Side-chain swaps in a minibinder against a Rhizobium MazG domain

The target is a MazG nucleotide pyrophosphohydrolase domain-containing protein from Rhizobium.

Target sequence: MDMEVPKLRELGEPERQAVLERLAVTLKRTAQWAADEGDEALEMVMASVGRALLSVANDISSSEDILLAEDVAIRALSLMTSFHCRHPHYPLGPALH

Starting binder sequence: MSDIKKYASIEDDDEADEYAKRVLHSGNYANAEEFSGALKFHLKTLILELRASKDKSSPEYIKKRRRAKRIIRLLHKEGLISDEEAERFMKLL

Folding the sequences together gives this model.
């Protein structure tokens, strides 16, 4: 399973939107699993990031927004990877592309 | 991580500031360092939401922007972000 975030600044607009939307869905799902394991802080962080990335996916306006979204996405993916290492029975999501 | 959830749940900005200060100054250096990283990440997430928002006059937007400013000021005063970082974050608001 591919848990990497492509460089958003190197994608065309529709590809960037699709990646961000898919990441947002994956974050929401992983947030629920974190809640099921009692990790309320991780649940909150993943849910919040998922909402933020979804909002940006629908209204990207500047290279600064793209870089900020990339930075946030990379850190969020690191948290999801760590979660899956601790709880390997949860299925990995489909590749972000 | 549970400290960041508690921080985020506090509605009043002054109470949230005082809670964050207590965590940062608790004497538990490992926990304080973890909280500062979580607070920086929370700030970046808030900024991203603010910049993507279509309704910049709503009460929700105004409250979120005010909280983001509070976080920038707190991080800067605590020496957790540089003058340059604080200025850049403020410009994005």
């Amino acid at each position: 399973m591919d848990m990497e975030v492509p460089k958003l600044r190197e994608l065309g607009e529709p590809e960037r939107q699709a990646v961000l939307e898919r990441l947002a869905v994956t974050l929401k799902r992983t947030a629920q699993w974190a809640a099921d394991e009692g990790d309320e802080a991780l649940e909150m962080v993943m849910a919040s990031v998922g909402r933020a990335l979804l909002s940006v996916a629908n209204d990207i306006s500047s290279s600064e927004d793209i870089l900020l979204a990339e930075d946030v996405a990379i850190r969020a993916l690191s948290l999801m990877t760590s979660f899956h290492c601790r709880h390997p029975h949860y299925p990995l999501g489909p590749a972000l592309h | 991580m549970s400290d960041i959830k508690k921080y985020a749940s506090i509605e009043d900005d002054d109470e949230a500031d005082e809670y964050a200060k207590r965590v940062l100054h608790s004497g538990n250096y490992a926990n304080a360092e973890e909280f500062s990283g979580a607070l920086k990440f929370h700030l970046k997430t808030l900024i991203l939401e603010l910049r993507a928002s279509k309704d910049k006059s709503s009460p929700e937007y105004i409250k979120k922007r005010r909280r983001a400013k509070r976080i920038i000021r707190l991080l800067h005063k605590e020496g957790l972000i540089s003058d340059e970082e604080a200025e850049r974050f403020m410009k994005l608001l």

All structures and binding effects here are computed predictions, and none comes from an experiment.

The first trial is p.Lys54Ala, in a binder loop where lysine only grazes target Asp59. The predicted interaction suffers. Alanine makes no lasting contact, and binder Phe41 loses touch with target Ala76. A positive charge near Asp59 may help even without close packing.

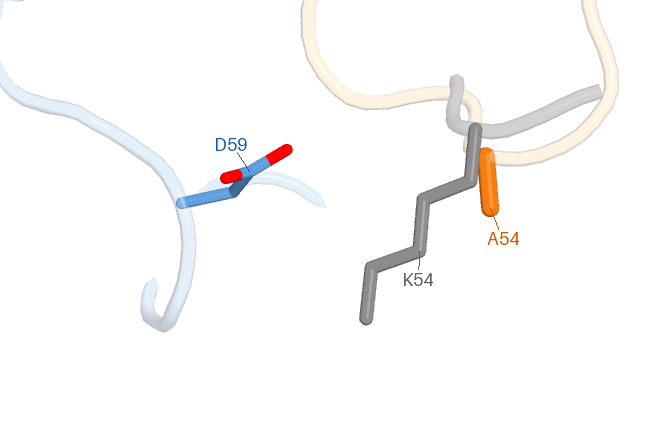
p.Lys54Ala beside target Asp59, with the old side chain gray, the new one orange and target residues blue. In every panel, a dashed line is a polar contact in that particular model; a bond that most other predictions lack is treated as absent in the text.

The second trial, p.Lys44Leu + p.Leu48Lys + p.Arg51Leu, alters the binder's third helix. Lys44 lies against target Leu68 and forms a salt bridge with Asp71, Arg51 bridges to target Asp65, and Leu48 nestles among target Ala52, Val56, Leu68, Ala69 and Val72. With these swaps, the binder is expected to fall far behind the starting design. No reliable pose emerges. Losing the salt bridges and putting charge into a hydrophobic patch could both contribute.

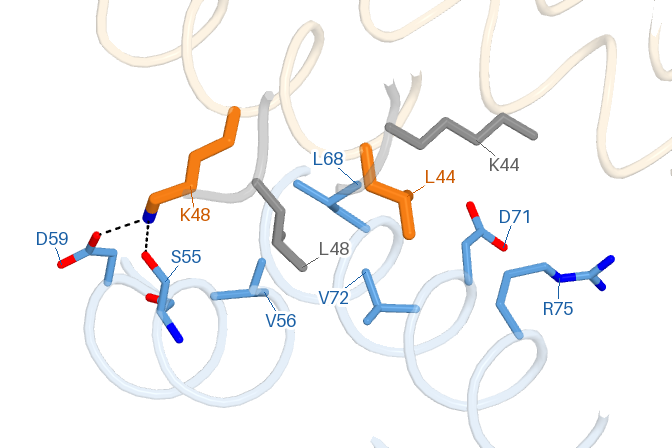
p.Leu48Lys and p.Lys44Leu with target Val56, Leu68, Asp71 and Val72.

The third trial is p.Ile4Thr + p.Lys44Phe + p.Leu48Trp. Binder Ile4, in the first helix, rests on target Met44, while Lys44 and Leu48 reach the acid and hydrophobic patch just described. The swaps make a much poorer predicted binder, with no dependable placement. Tryptophan may be too bulky and phenylalanine cannot pair with Asp71, but the effects cannot be separated.

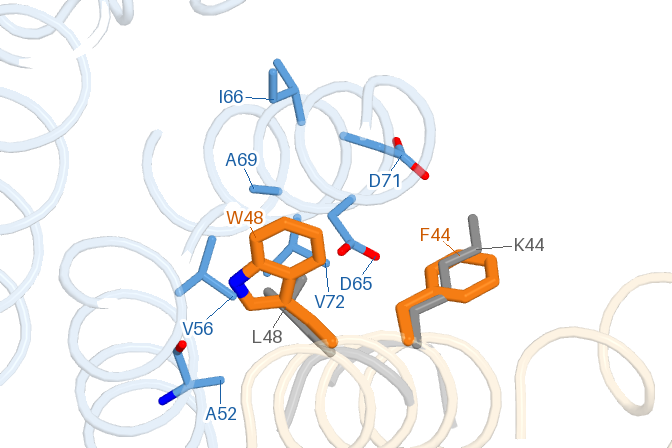
p.Leu48Trp and p.Lys44Phe laid onto the earlier pose, near target Val56, Asp71 and Val72.

The fourth trial combines p.Thr45Leu + p.Leu48Val + p.Leu92Asn. Besides the binder's Leu48, it replaces Thr45, which touches target Ser48 and Val49, and Leu92, which meets target Glu64 from the fifth helix. The prediction, in brief, is much worse. The binding geometry is uncertain, and a valine too short to fill leucine's place is only one possible cause.

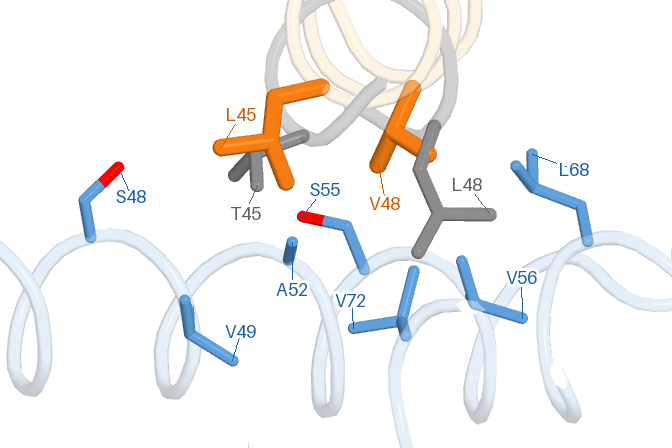
p.Leu48Val and p.Thr45Leu with target Ser48, Val49, Val56 and Val72.

The fifth trial, p.Leu48Phe, changes only the binder leucine in the hydrophobic patch. The predicted effect on affinity is detrimental, and the pose is unreliable. Since phenylalanine is also hydrophobic, shape probably matters here as well.

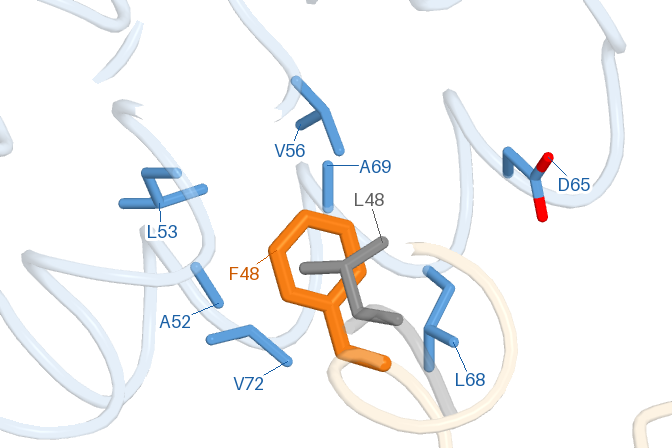
p.Leu48Phe among target Ala52, Val56, Leu68, Ala69 and Val72.

The sixth trial is p.Glu49Arg, at a third-helix position touching target Ala52. The modelled interaction is essentially unaffected. Arginine keeps that contact but sits near the like charge of target Arg51. Tolerance of a charge reversal suggests a peripheral position. The swap is not kept.

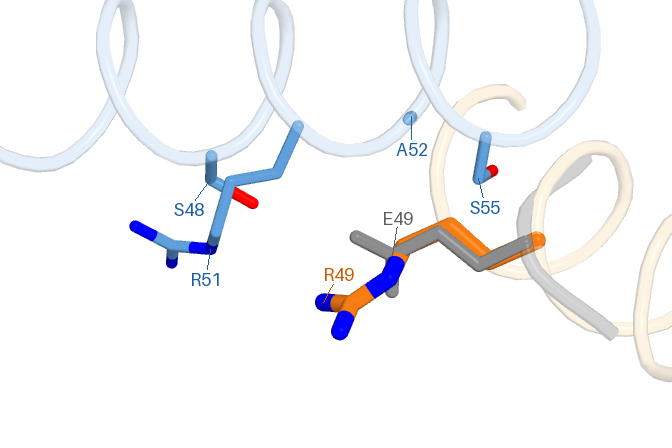
p.Glu49Arg near target Ser48, Arg51, Ala52 and Ser55.

The seventh trial, p.Arg51Asp, replaces the binder arginine paired with target Asp65. With aspartate there, the binder is predicted to trail the best design so far by a wide margin. No trustworthy pose is found, plausibly because an acid facing target Glu64 and Asp65 turns attraction into repulsion.

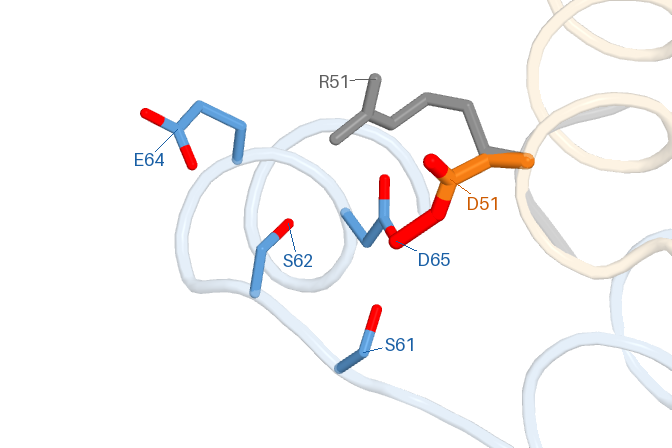
p.Arg51Asp near target Ser61, Ser62, Glu64 and Asp65.

The eighth trial is p.Ile47Phe, where the binder's third helix leans on target Leu68. It makes the design a poorer predicted binder. Phenylalanine touches the same leucine, so the contacts do not explain the loss.

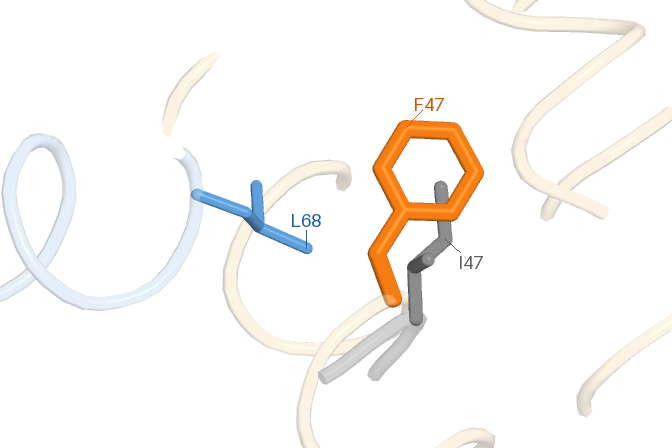
p.Ile47Phe beside target Leu68.

The ninth trial is p.Phe41Leu + p.Thr45Pro + p.Arg51Glu. Binder Phe41 spreads across target Val45, Val49, Val72, Arg75, Ala76 and Leu79, Thr45 meets target Ser48 and Val49, and Arg51 pairs with target Asp65. The computed verdict is far worse, and the placement is doubtful. A smaller hydrophobic group, a helix-disrupting proline and a reversed charge are all possible causes.

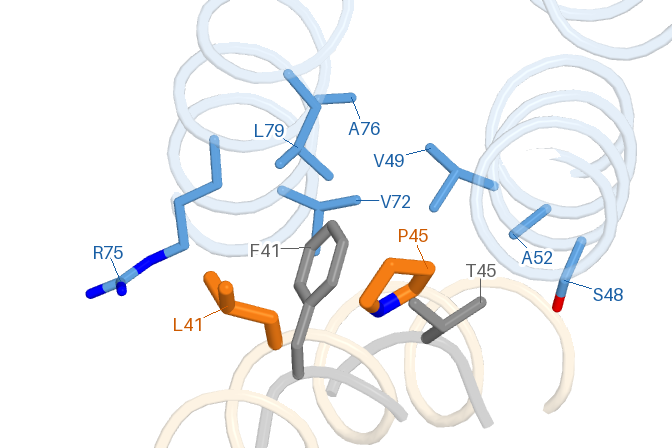
p.Phe41Leu and p.Thr45Pro laid onto the earlier pose, with target Val49, Val72, Ala76 and Leu79.

The tenth trial, p.Lys5Leu, replaces a first-helix lysine that lies along target Met44 and forms a salt bridge with Glu40. No appreciable effect on affinity is expected. Leucine touches target Ala41 and Met44, perhaps offsetting the lost bridge, while binder Phe41 loses target Ala76. The swap is not kept.

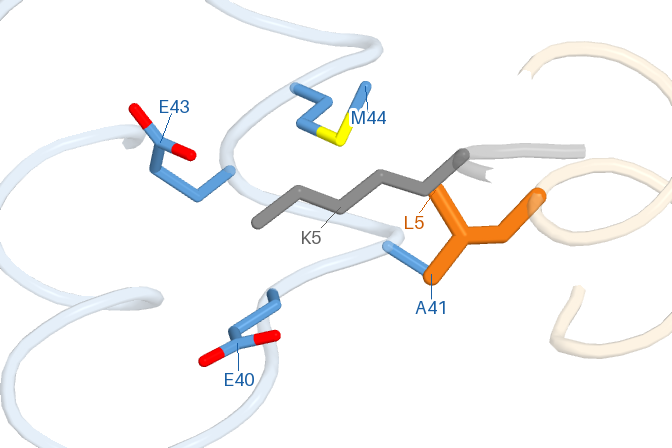
p.Lys5Leu with target Glu40, Ala41, Glu43 and Met44.

The eleventh trial is p.Ala8Gly + p.Leu48Ile + p.Glu49Lys. Binder Ala8 brushes target Met44, Leu48 fills the hydrophobic patch, and Glu49 touches target Ala52. The predicted interaction weakens, and no pose is convincing. Arginine was tolerated at position 49, so suspicion falls more on helix-loosening glycine or the different branching of isoleucine, though neither is isolated.

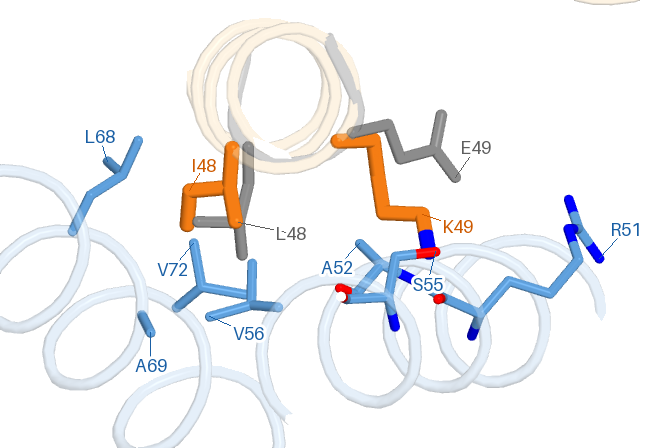
p.Leu48Ile and p.Glu49Lys laid onto the earlier pose, near target Arg51, Ala52, Val56 and Val72.

The twelfth trial is p.Ser2Met + p.Lys5Val + p.Ala52His. Binder Ser2 skims target Ala41, Lys5 contacts target Glu40 and Met44, and third-helix Ala52 sits against target Ser55 and Val56. With these swaps, the binder is predicted to outbind the starting design, and it becomes the best design so far. Met2 still only skims Ala41, Val5 rests on target Ala41 and Met44 without a salt bridge, and binder Phe41 loses target Val45. His52 keeps alanine's contacts and adds hydrogen bonds to target Asp65 and Asp59, including the latter's backbone. These bonds are an appealing explanation, but histidine is not tested alone.

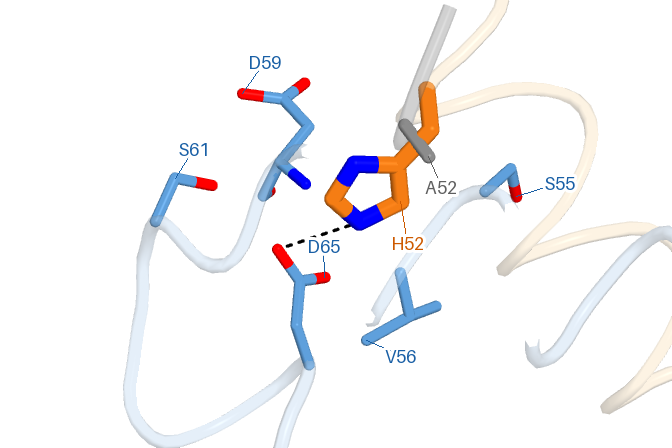
p.Ala52His with target Ser55, Val56, Asp59, Ser61 and Asp65.

The thirteenth trial applies p.Leu48Met to this new design, where binder Leu48 touches target Val56, Asp65, Leu68, Ala69 and Val72. The swap yields a far poorer predicted binder. Methionine loses Asp65 but reaches target Ala52 and Leu53, and binder Thr45 gains target Ala52 and Val72. These contacts do not account for the drop, although confining a more flexible side chain may carry a cost.

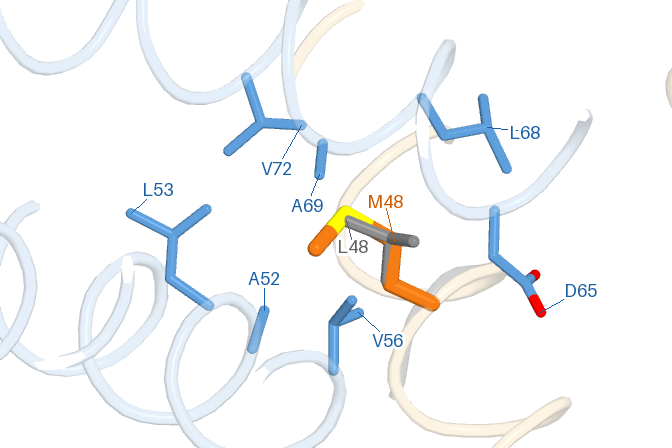
p.Leu48Met among target Ala52, Leu53, Val56, Leu68 and Val72.

The fourteenth trial revisits p.Leu48Phe, replacing the same patch-filling leucine with binder His52 now nearby. The forecast, put simply, is much worse. Again no credible pose appears, consistent with a site that accommodates a rigid ring badly.

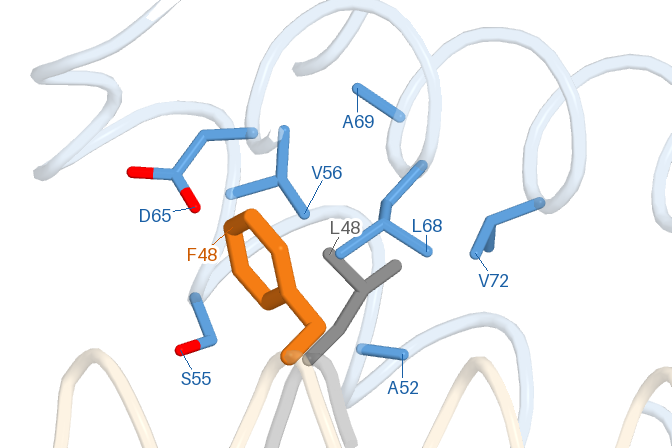
p.Leu48Phe with target Val56, Asp65, Leu68, Ala69 and Val72.

The fifteenth trial, p.Val5Lys, restores the binder's original residue where valine rests on target Ala41 and Met44. The predicted effect on affinity is beneficial, and the swap is kept alongside Met2 and His52. Lysine retains valine's contacts and recovers the salt bridge to target Glu40. Binder Ala8, Phe41 and Thr45 also settle against target Met44, Val45 and Ser48, respectively. Since leucine earlier matched lysine, a side chain longer than valine may matter as much as the charge.

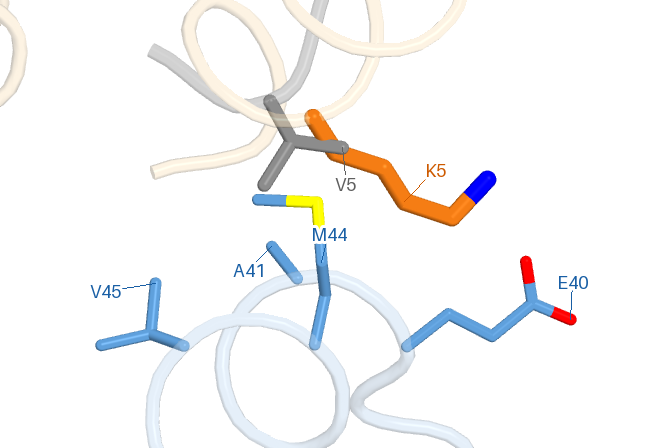
p.Val5Lys with target Glu40, Ala41, Met44 and Val45.

The sixteenth trial is p.Thr45Tyr, where the binder's threonine touches target Ser48 and Val49. The modelled interaction benefits, and the swap is kept. Tyrosine holds those contacts and extends to target Val72, probably covering more hydrophobic surface between binder Phe41 and Leu48. The gain comes even though binder Glu49 loses its contact with target Ala52 and a salt bridge to target Arg51.

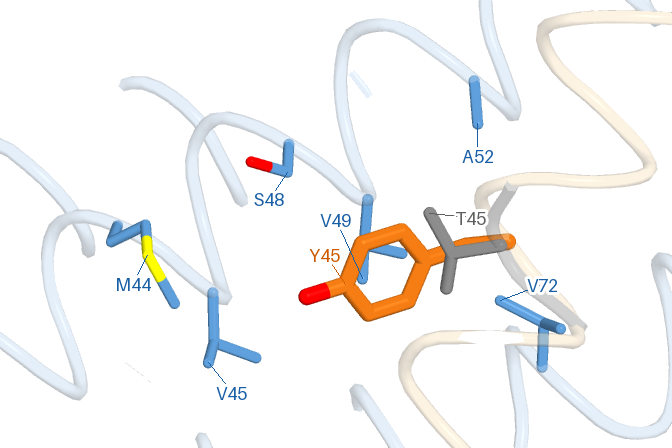
p.Thr45Tyr with target Ser48, Val49, Ala52 and Val72.

The best design overall carries p.Ser2Met + p.Thr45Tyr + p.Ala52His. It is predicted to bind far better than the starting design, with a confidently modelled interface.

Final binder sequence: MMDIKKYASIEDDDEADEYAKRVLHSGNYANAEEFSGALKFHLKYLILELRHSKDKSSPEYIKKRRRAKRIIRLLHKEGLISDEEAERFMKLL

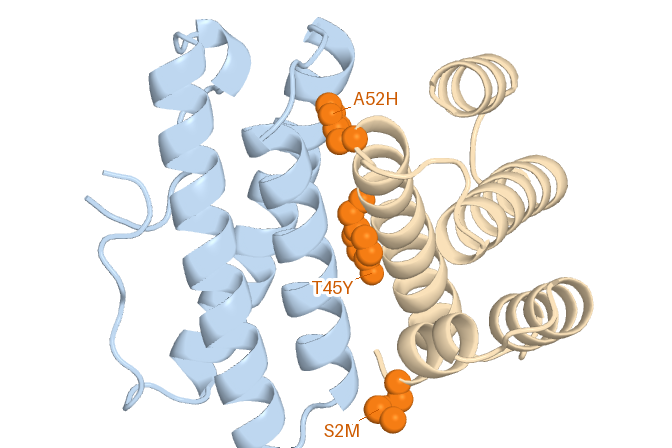
The final complex, with the target pale blue, the binder pale orange and side chains that differ from the start as orange spheres.

For this target, the predictions favor a binder helix with a hydrophobic center and polar partners for the surrounding acids. Binder Phe41 and Tyr45 supply aromatic rings over target Val49 and Val72, although Phe41 is never varied alone. Position 48 favors leucine against target Val56, Leu68, Ala69 and Val72: methionine and phenylalanine each fare worse, as does every combination that replaces it. Position 47 prefers isoleucine to phenylalanine.

Around this center, the predictions favor binder Arg51 opposite target Asp65 and Lys54 near target Asp59. With less direct evidence, they also support Lys44 beside target Asp71 and a hydrogen-bonding His52 reaching Asp59 and Asp65. Binder position 5 suits a long side chain such as lysine over target Glu40 and Met44, while position 49 tolerates either charge. The changes to avoid are an acid at binder position 51, any reshaping of Leu48 and, on general chemical grounds, proline within the contact helix.